A nanobody against Novosphingobium antibiotic biosynthesis monooxygenase

The surface this nanobody covers is part helix and part strand, with a tryptophan and several hydrophobic side chains among arginines and an aspartate. It belongs to our target, an antibiotic biosynthesis monooxygenase from Novosphingobium. Every structure and binding outcome here is computed, not measured.

The target sequence: MLLVIGHLRFPAGARAGVLAALAEITRETRAEPGCLFYDFAEDVLEPDCFRVSEGWRDAEALRGHWASAHMDRFRAAREALGMSERVVTLYETAGPTEI

The starting nanobody: QVQLVESGGGLVQAEGSLRLSCLVSGDDIFLAVMGWYRQAPGKQREFVARIVGEDRIEYADSVRGRFTISKDNSKKTLYLQMGSLQPEDTAVYYCRLVSINEYWGQGTQVTVSS

Here is the predicted structure of the unmutated complex.
Amino acid sequence: MLLVIGHLRFPAGARAGVLAALAEITRETRAEPGCLFYDFAEDVLEPDCFRVSEGWRDAEALRGHWASAHMDRFRAAREALGMSERVVTLYETAGPTEI
Amino acid sequence: QVQLVESGGGLVQAEGSLRLSCLVSGDDIFLAVMGWYRQAPGKQREFVARIVGEDRIEYADSVRGRFTISKDNSKKTLYLQMGSLQPEDTAVYYCRLVSINEYWGQGTQVTVSS
């Protein structure tokens, strides 16, 4: 199981466009084979900071995501919306433990 | 940091062959999607070929059957074997690596004379 955890930052004036782009990529990515979860959330203390959490079954699923047409469109949308920061980290995990 | 260095371009006559190489320095390429793109003068960059996984290798229709993409994980090198080259294949060829980040090489010129 692979996790991707991080955040994106955008200019305050781009908020409406950002929300639309994040909704689109979320909807399309959640439909991908091997996507376990794919979530964006606004940071409660930092406006215009959007936290991302992704779970992928294996490396093949994650490579399929990186190669997808909707990811290419999202990369272009991030640039057009003026993304100022992107910090994401990939974690290789043995999988979840229920608590 | 990840760096991509293309080589193997040059001048070749129509119907000729070339083999492009892309050497990756930095991180392991095992998890990455690697591919080749090209840009002819005055045109937009276009997809040529990519390896998404062992069972998923994709080609643009214009090169299918003439070009073969492969990689060698131990040498951290992506290859493009180009056969039956035509003048319309003339372009700068770029290596692309996509993982958590996206990286592009500087490109290598391929010129096919009639």

Numbering runs sequentially along each chain, not by an antibody scheme. Each design mutates the incumbent, our best nanobody so far.

We begin with p.Arg50Phe and p.Asn101Asp. In CDR2, Arg50 rests on target Ala67 and hydrogen-bonds to its backbone; in CDR3, Asn101 hydrogen-bonds to target Arg86. The variant shows much poorer predicted binding. No reliable pose emerges, so we cannot apportion blame, though phenylalanine cannot supply the arginine's hydrogen bond.

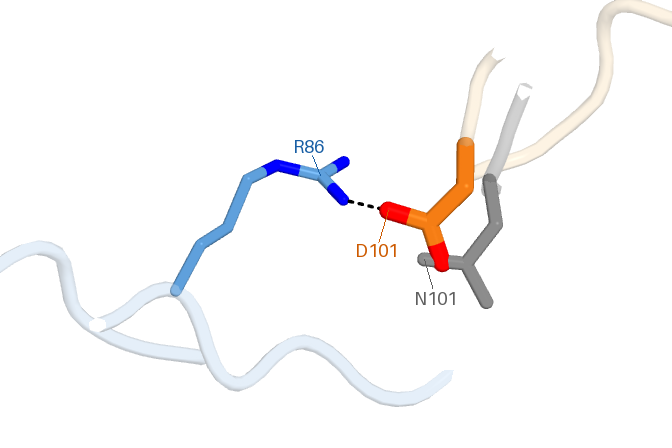
The p.Asn101Asp site with target Arg86; in close-ups, the old side chain is gray, the new one orange and target residues blue. Here and below, any dashes link polar atoms that lie close in one sampled model; the discussion ignores those that don't recur across predictions.

Next come p.Val33Leu and p.Arg96Trp. Val33, in CDR1, contacts target Arg63 and Ala67, while Arg96 salt-bridges to target Asp72, near target Arg75. So here's the deal with this variant: it is predicted to bind far worse. Leu33 adds target Trp66, but Trp96 only grazes Arg75, and binder Val52 loses Arg63. Those losses may outweigh new salt bridges from binder Arg50 and Glu102.

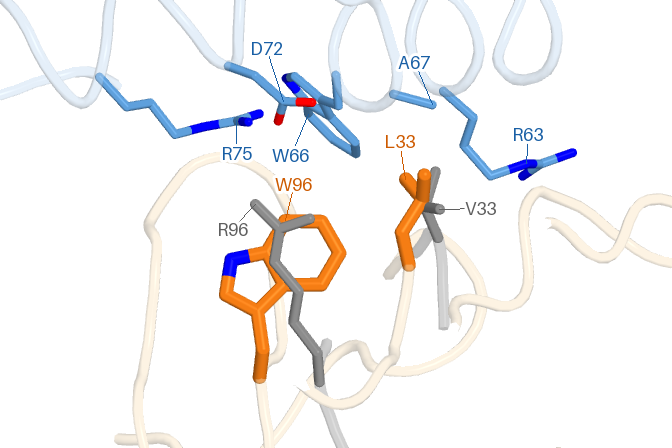
Mutations p.Val33Leu and p.Arg96Trp with target Arg63, Trp66, Ala67, Asp72 and Arg75.

Now p.Ile100Leu. Ile100 lies against target Val88, Thr89 and Leu90, its backbone hydrogen-bonded to target Arg86. Once leucine is introduced, the nanobody becomes a tighter binder in the prediction. Leu100 keeps those contacts and reaches target Val4 and Trp66. Branching farther from the backbone probably fills this hydrophobic patch better. This becomes the incumbent.

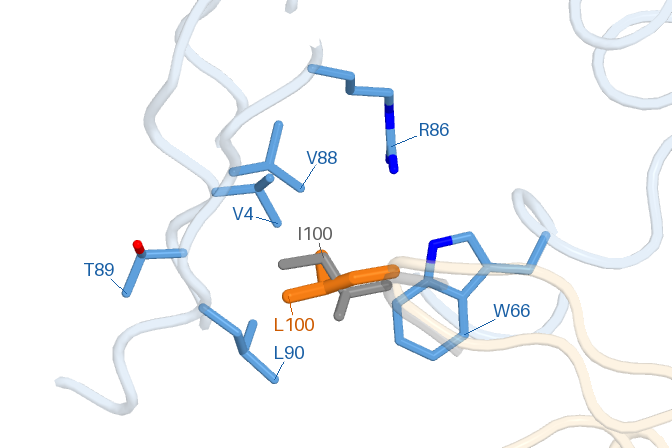
Mutation p.Ile100Leu with target Val4, Trp66, Arg86, Val88, Thr89 and Leu90.

Next door, p.Ser99Val replaces a serine that touches target Trp66 and makes a backbone hydrogen bond with it. The variant shows far poorer computed binding. Its placement is uncertain; perhaps valine's early branch disturbs the loop.

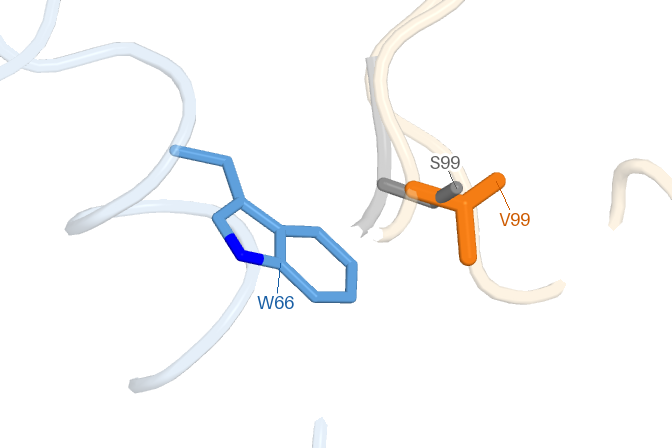
The p.Ser99Val variant laid onto the earlier pose, with target Trp66.

Take p.Glu54Pro with p.Ser99Asn. Glu54 brushes target Glu60, and Ser99 holds Trp66 as before. Here's the deal: this pair is predicted to bind better. Pro54 brushes target Arg63, and Asn99 preserves the serine's contacts. Removing an acid near Glu60 may help, but neither mutation is isolated. Both join the incumbent.

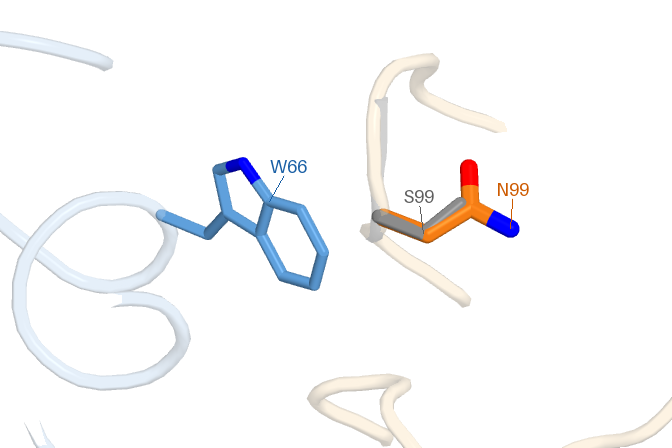
Mutation p.Ser99Asn with target Trp66.

With p.Arg56Tyr, we change a residue that only skims target Gly64. Once tyrosine is in, the nanobody is predicted to be much weaker. Tyr56 makes no lasting target contact, but so small a change in contacts does not explain the drop.

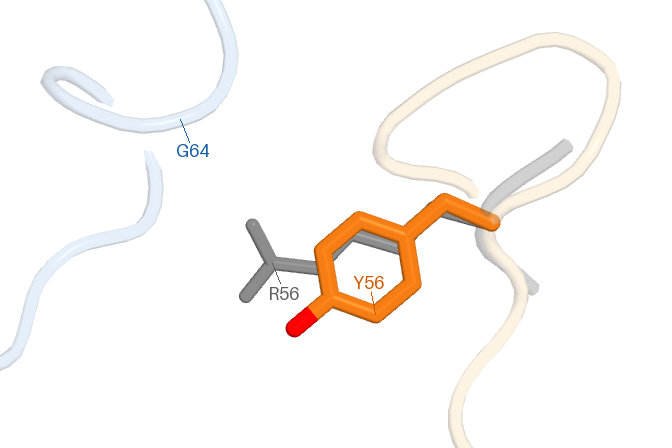
Mutation p.Arg56Tyr with target Gly64.

Now p.Pro54Glu and p.Leu100Val replace the proline beside target Arg63 and the leucine in the hydrophobic patch. The variant shows much poorer modelled binding. Glu54 is back near target Glu60, and Val100 loses target Trp66, Thr89 and Leu90. Valine looks too short, although the restored acid may contribute.

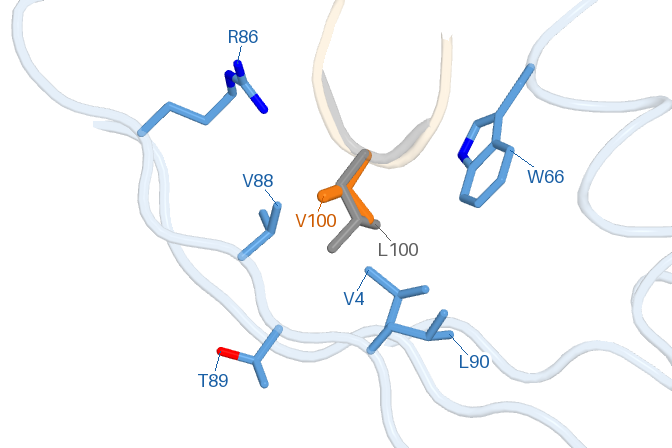
Mutation p.Leu100Val with target Val4, Trp66, Arg86, Val88, Thr89 and Leu90.

Consider p.Arg50Ile and p.Asn101Trp, at the residues that hydrogen-bond to target Ala67 and Arg86. The deal here is far worse predicted binding. Ile50 merely grazes Ala67, and Trp101 grazes target Arg86 and Val88. Trading hydrogen bonds for glancing contact is the likely cost.

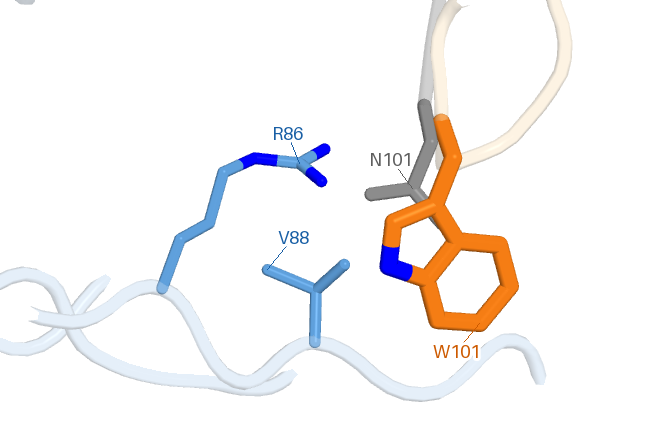
Mutation p.Asn101Trp with target Arg86 and Val88.

Mutation p.Glu102Tyr replaces a glutamate that leans on target Arg75, close to the like-charged target Asp72. With tyrosine there, we get a much weaker predicted binder. Tyr102 still touches Arg75, so the missing negative charge may be what matters.

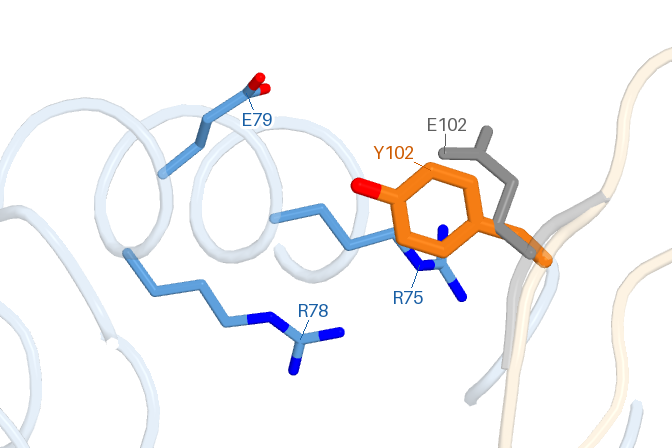
Mutation p.Glu102Tyr with target Arg75, Arg78 and Glu79.

Back in CDR2, p.Gly53Pro changes a glycine in light contact with target Arg63. The variant shows far poorer predicted binding. Pro53 sits against Arg63 and gains a backbone hydrogen bond to it, but binder Val52 loses its own. Proline's rigid ring probably distorts the loop.

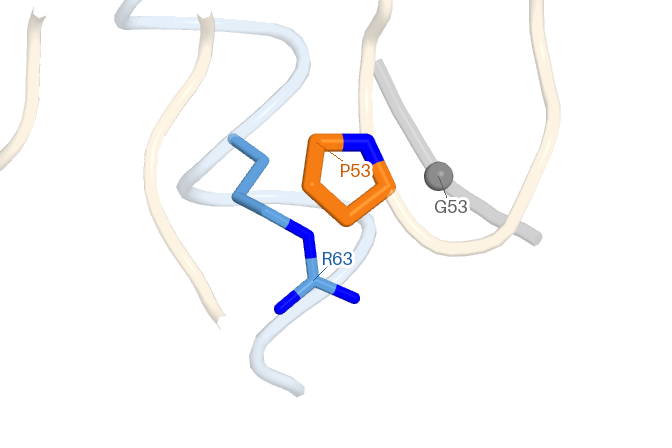
Mutation p.Gly53Pro with target Arg63.

Next are p.Ala32Tyr and p.Asn101Leu. Ala32 skims target Arg63, and Asn101 hydrogen-bonds to target Arg86. Here's how it goes: predicted binding is much worse. Tyr32 still only skims, and Leu101 touches Arg86 without that bond. CDR3 appears to shift, since its backbone now bonds to target Arg75 and Arg78 while Asn99 loses its bond to Trp66 and Leu100 leaves Val4 and Trp66.

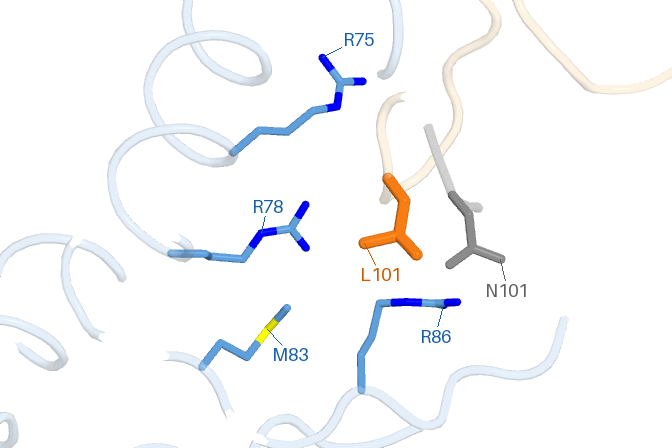
Mutation p.Asn101Leu with target Arg75, Arg78, Met83 and Arg86.

Then p.Val33Glu alters the valine against target Arg63 and Ala67. Once glutamate is introduced, the nanobody is expected to bind far more weakly. There is no dependable pose; burying a charge here may cost more than the nearby arginine repays.

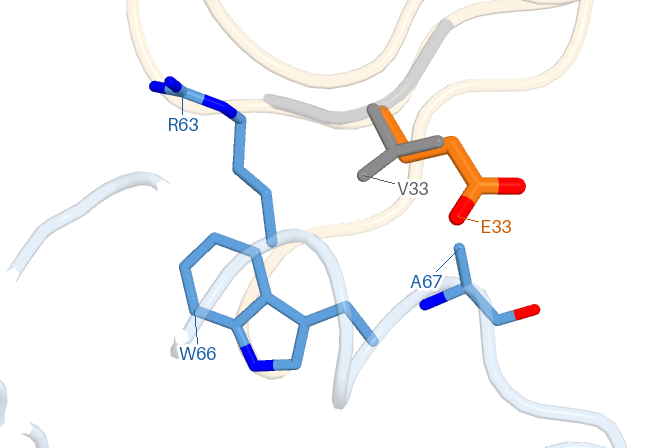
The p.Val33Glu variant laid onto the earlier pose, with target Arg63, Trp66 and Ala67.

With p.Glu102Gln, we revisit the glutamate beside target Arg75 and Asp72. The variant shows much poorer computed binding. Gln102 keeps the Arg75 contact and nearly the same shape, which strengthens the inference that the charge is useful.

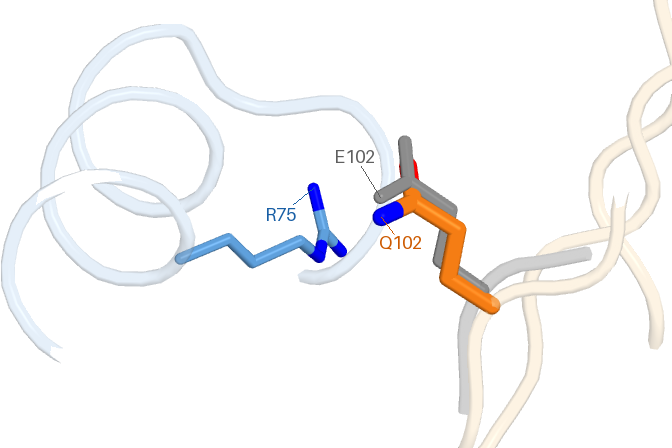
Mutation p.Glu102Gln with target Arg75.

Now p.Phe30Leu and p.Asn99Pro. Phe30 brushes target Arg63, and Asn99 has its backbone bond to target Trp66. So here's the deal: the pair is predicted to bind far worse. Leu30 still brushes Arg63, but Pro99, which has no backbone NH, touches Trp66 without bonding. Binder Leu100 loses Val4 and Trp66, and Arg50 takes over Arg96's bridge to target Asp72, suggesting a displaced CDR3.

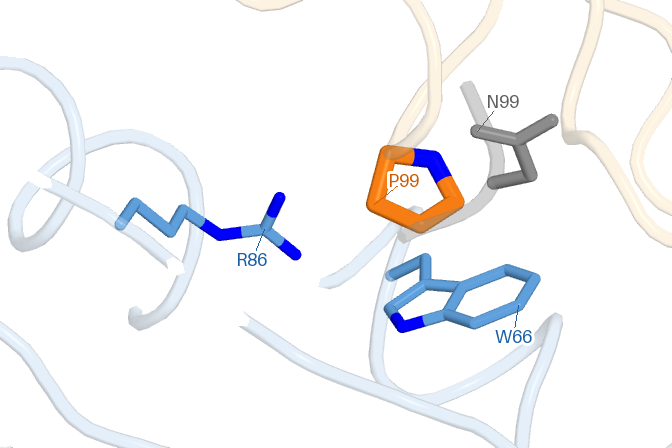
Mutation p.Asn99Pro with target Trp66 and Arg86.

Mutations p.Val33Ile and p.Val98Asp change the valines on target Arg63 and Ala67 and on target Trp66, respectively. Together they make a much weaker predicted binder. No convincing pose appears. A charge against the tryptophan is a plausible cause, but the isoleucine is not cleared.

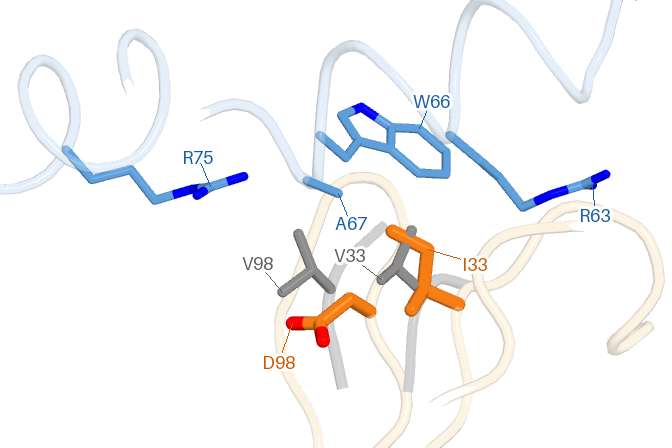
The p.Val33Ile and p.Val98Asp sites with target Arg63, Trp66, Ala67 and Arg75.

Next, p.Arg50Lys and p.Arg96Met replace the arginines that engage target Ala67 and Asp72. The variant shows far poorer modelled binding. Lys50 keeps Ala67 and bridges to Asp72, and binder Glu102 bridges to target Arg75, but Met96 has no stable contact. The new bridges apparently cannot make up for the original arrangement.

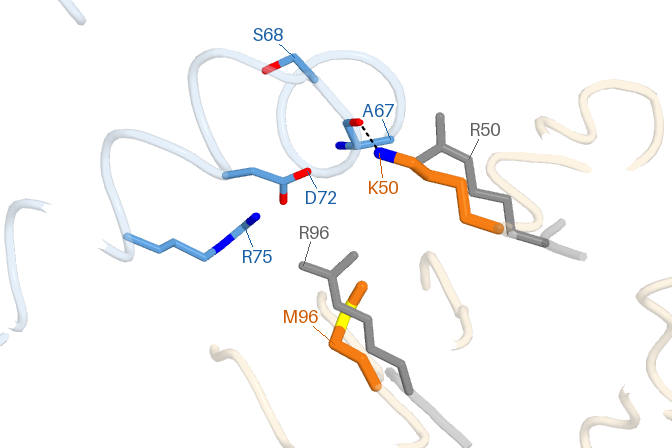
Mutations p.Arg50Lys and p.Arg96Met with target Ala67, Ser68, Asp72 and Arg75.

We pair p.Arg50Ile with p.Gly53Pro, at the contacts with target Ala67 and Arg63. The deal this time is much worse predicted binding. Ile50 touches Ala67 without a hydrogen bond, and Pro53 again takes over binder Val52's bond to Arg63. Proline alone already fared badly, so isoleucine's share is unclear.

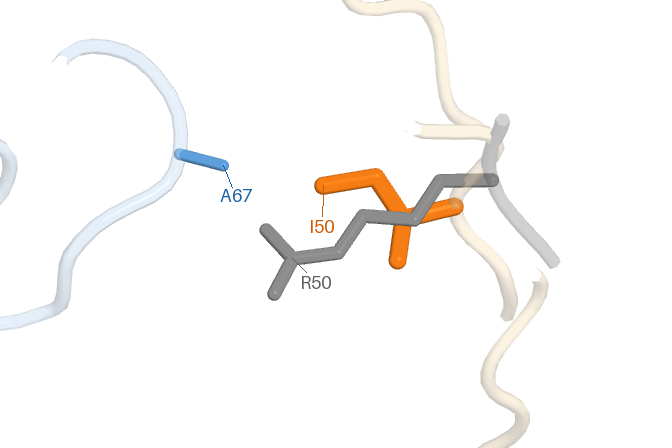
Mutation p.Arg50Ile with target Ala67.

Now p.Phe30Thr and p.Val98Leu. Phe30 grazes target Arg63, and Val98 rests on target Trp66. Once both are introduced, the nanobody becomes a tighter predicted binder. Thr30 still only grazes, while Leu98 spans Trp66 and target Arg75. That extra reach may explain the gain, though the mutations are not separated. Both are kept.

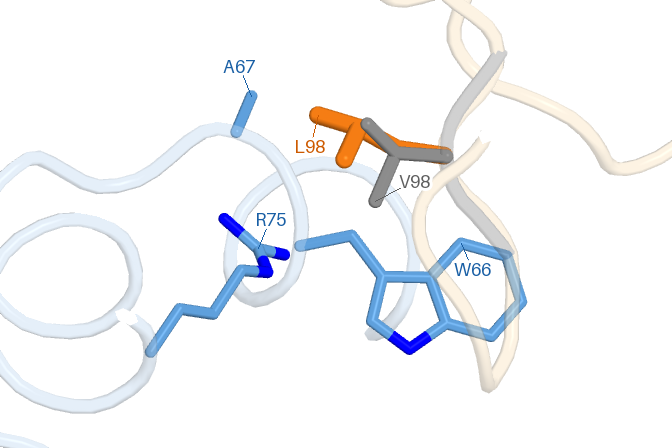
Mutation p.Val98Leu with target Trp66, Ala67 and Arg75.

This incumbent is the best overall, carrying p.Phe30Thr, p.Glu54Pro, p.Val98Leu, p.Ser99Asn and p.Ile100Leu. Its modelled interface is confident, and its predicted binding is far better than at the start.

The final sequence: QVQLVESGGGLVQAEGSLRLSCLVSGDDITLAVMGWYRQAPGKQREFVARIVGPDRIEYADSVRGRFTISKDNSKKTLYLQMGSLQPEDTAVYYCRLLNLNEYWGQGTQVTVSS

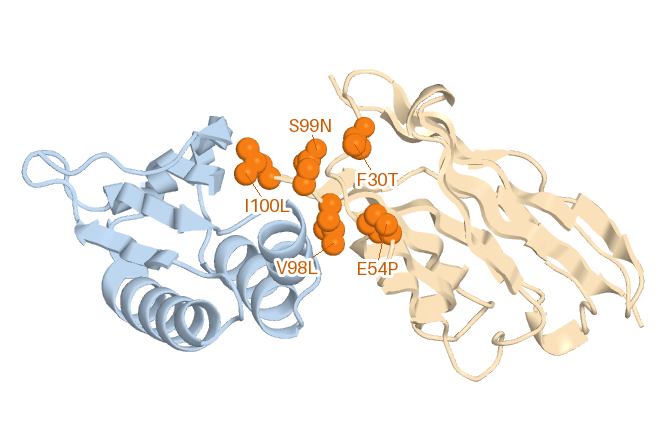
The final complex, with the target pale blue, the binder pale orange and side chains that differ from the start as orange spheres.

So what does this target want? The predictions favor hydrophobic cover around its Trp66: leucine at binder position 100, reaching across to the strands, and probably leucine at 98. Between them, position 99 suits a small polar residue that keeps the backbone bond. Binder Val33 and Val52 cover target Arg63 and Ala67, and Leu31 covers target Ala59.

Around that core, the predictions favor binder Arg50 for the Ala67 backbone, Arg96 for Asp72, Asn101 for Arg86 and Glu102 beside Arg75, though the first three were changed only alongside other mutations. They also favor keeping Gly53 and Arg56. They argue against glutamate at 33, proline at 53, valine at 99 and a neutral residue at 102, and more tentatively against aspartate at 98, proline at 99 and a shorter side chain at 100.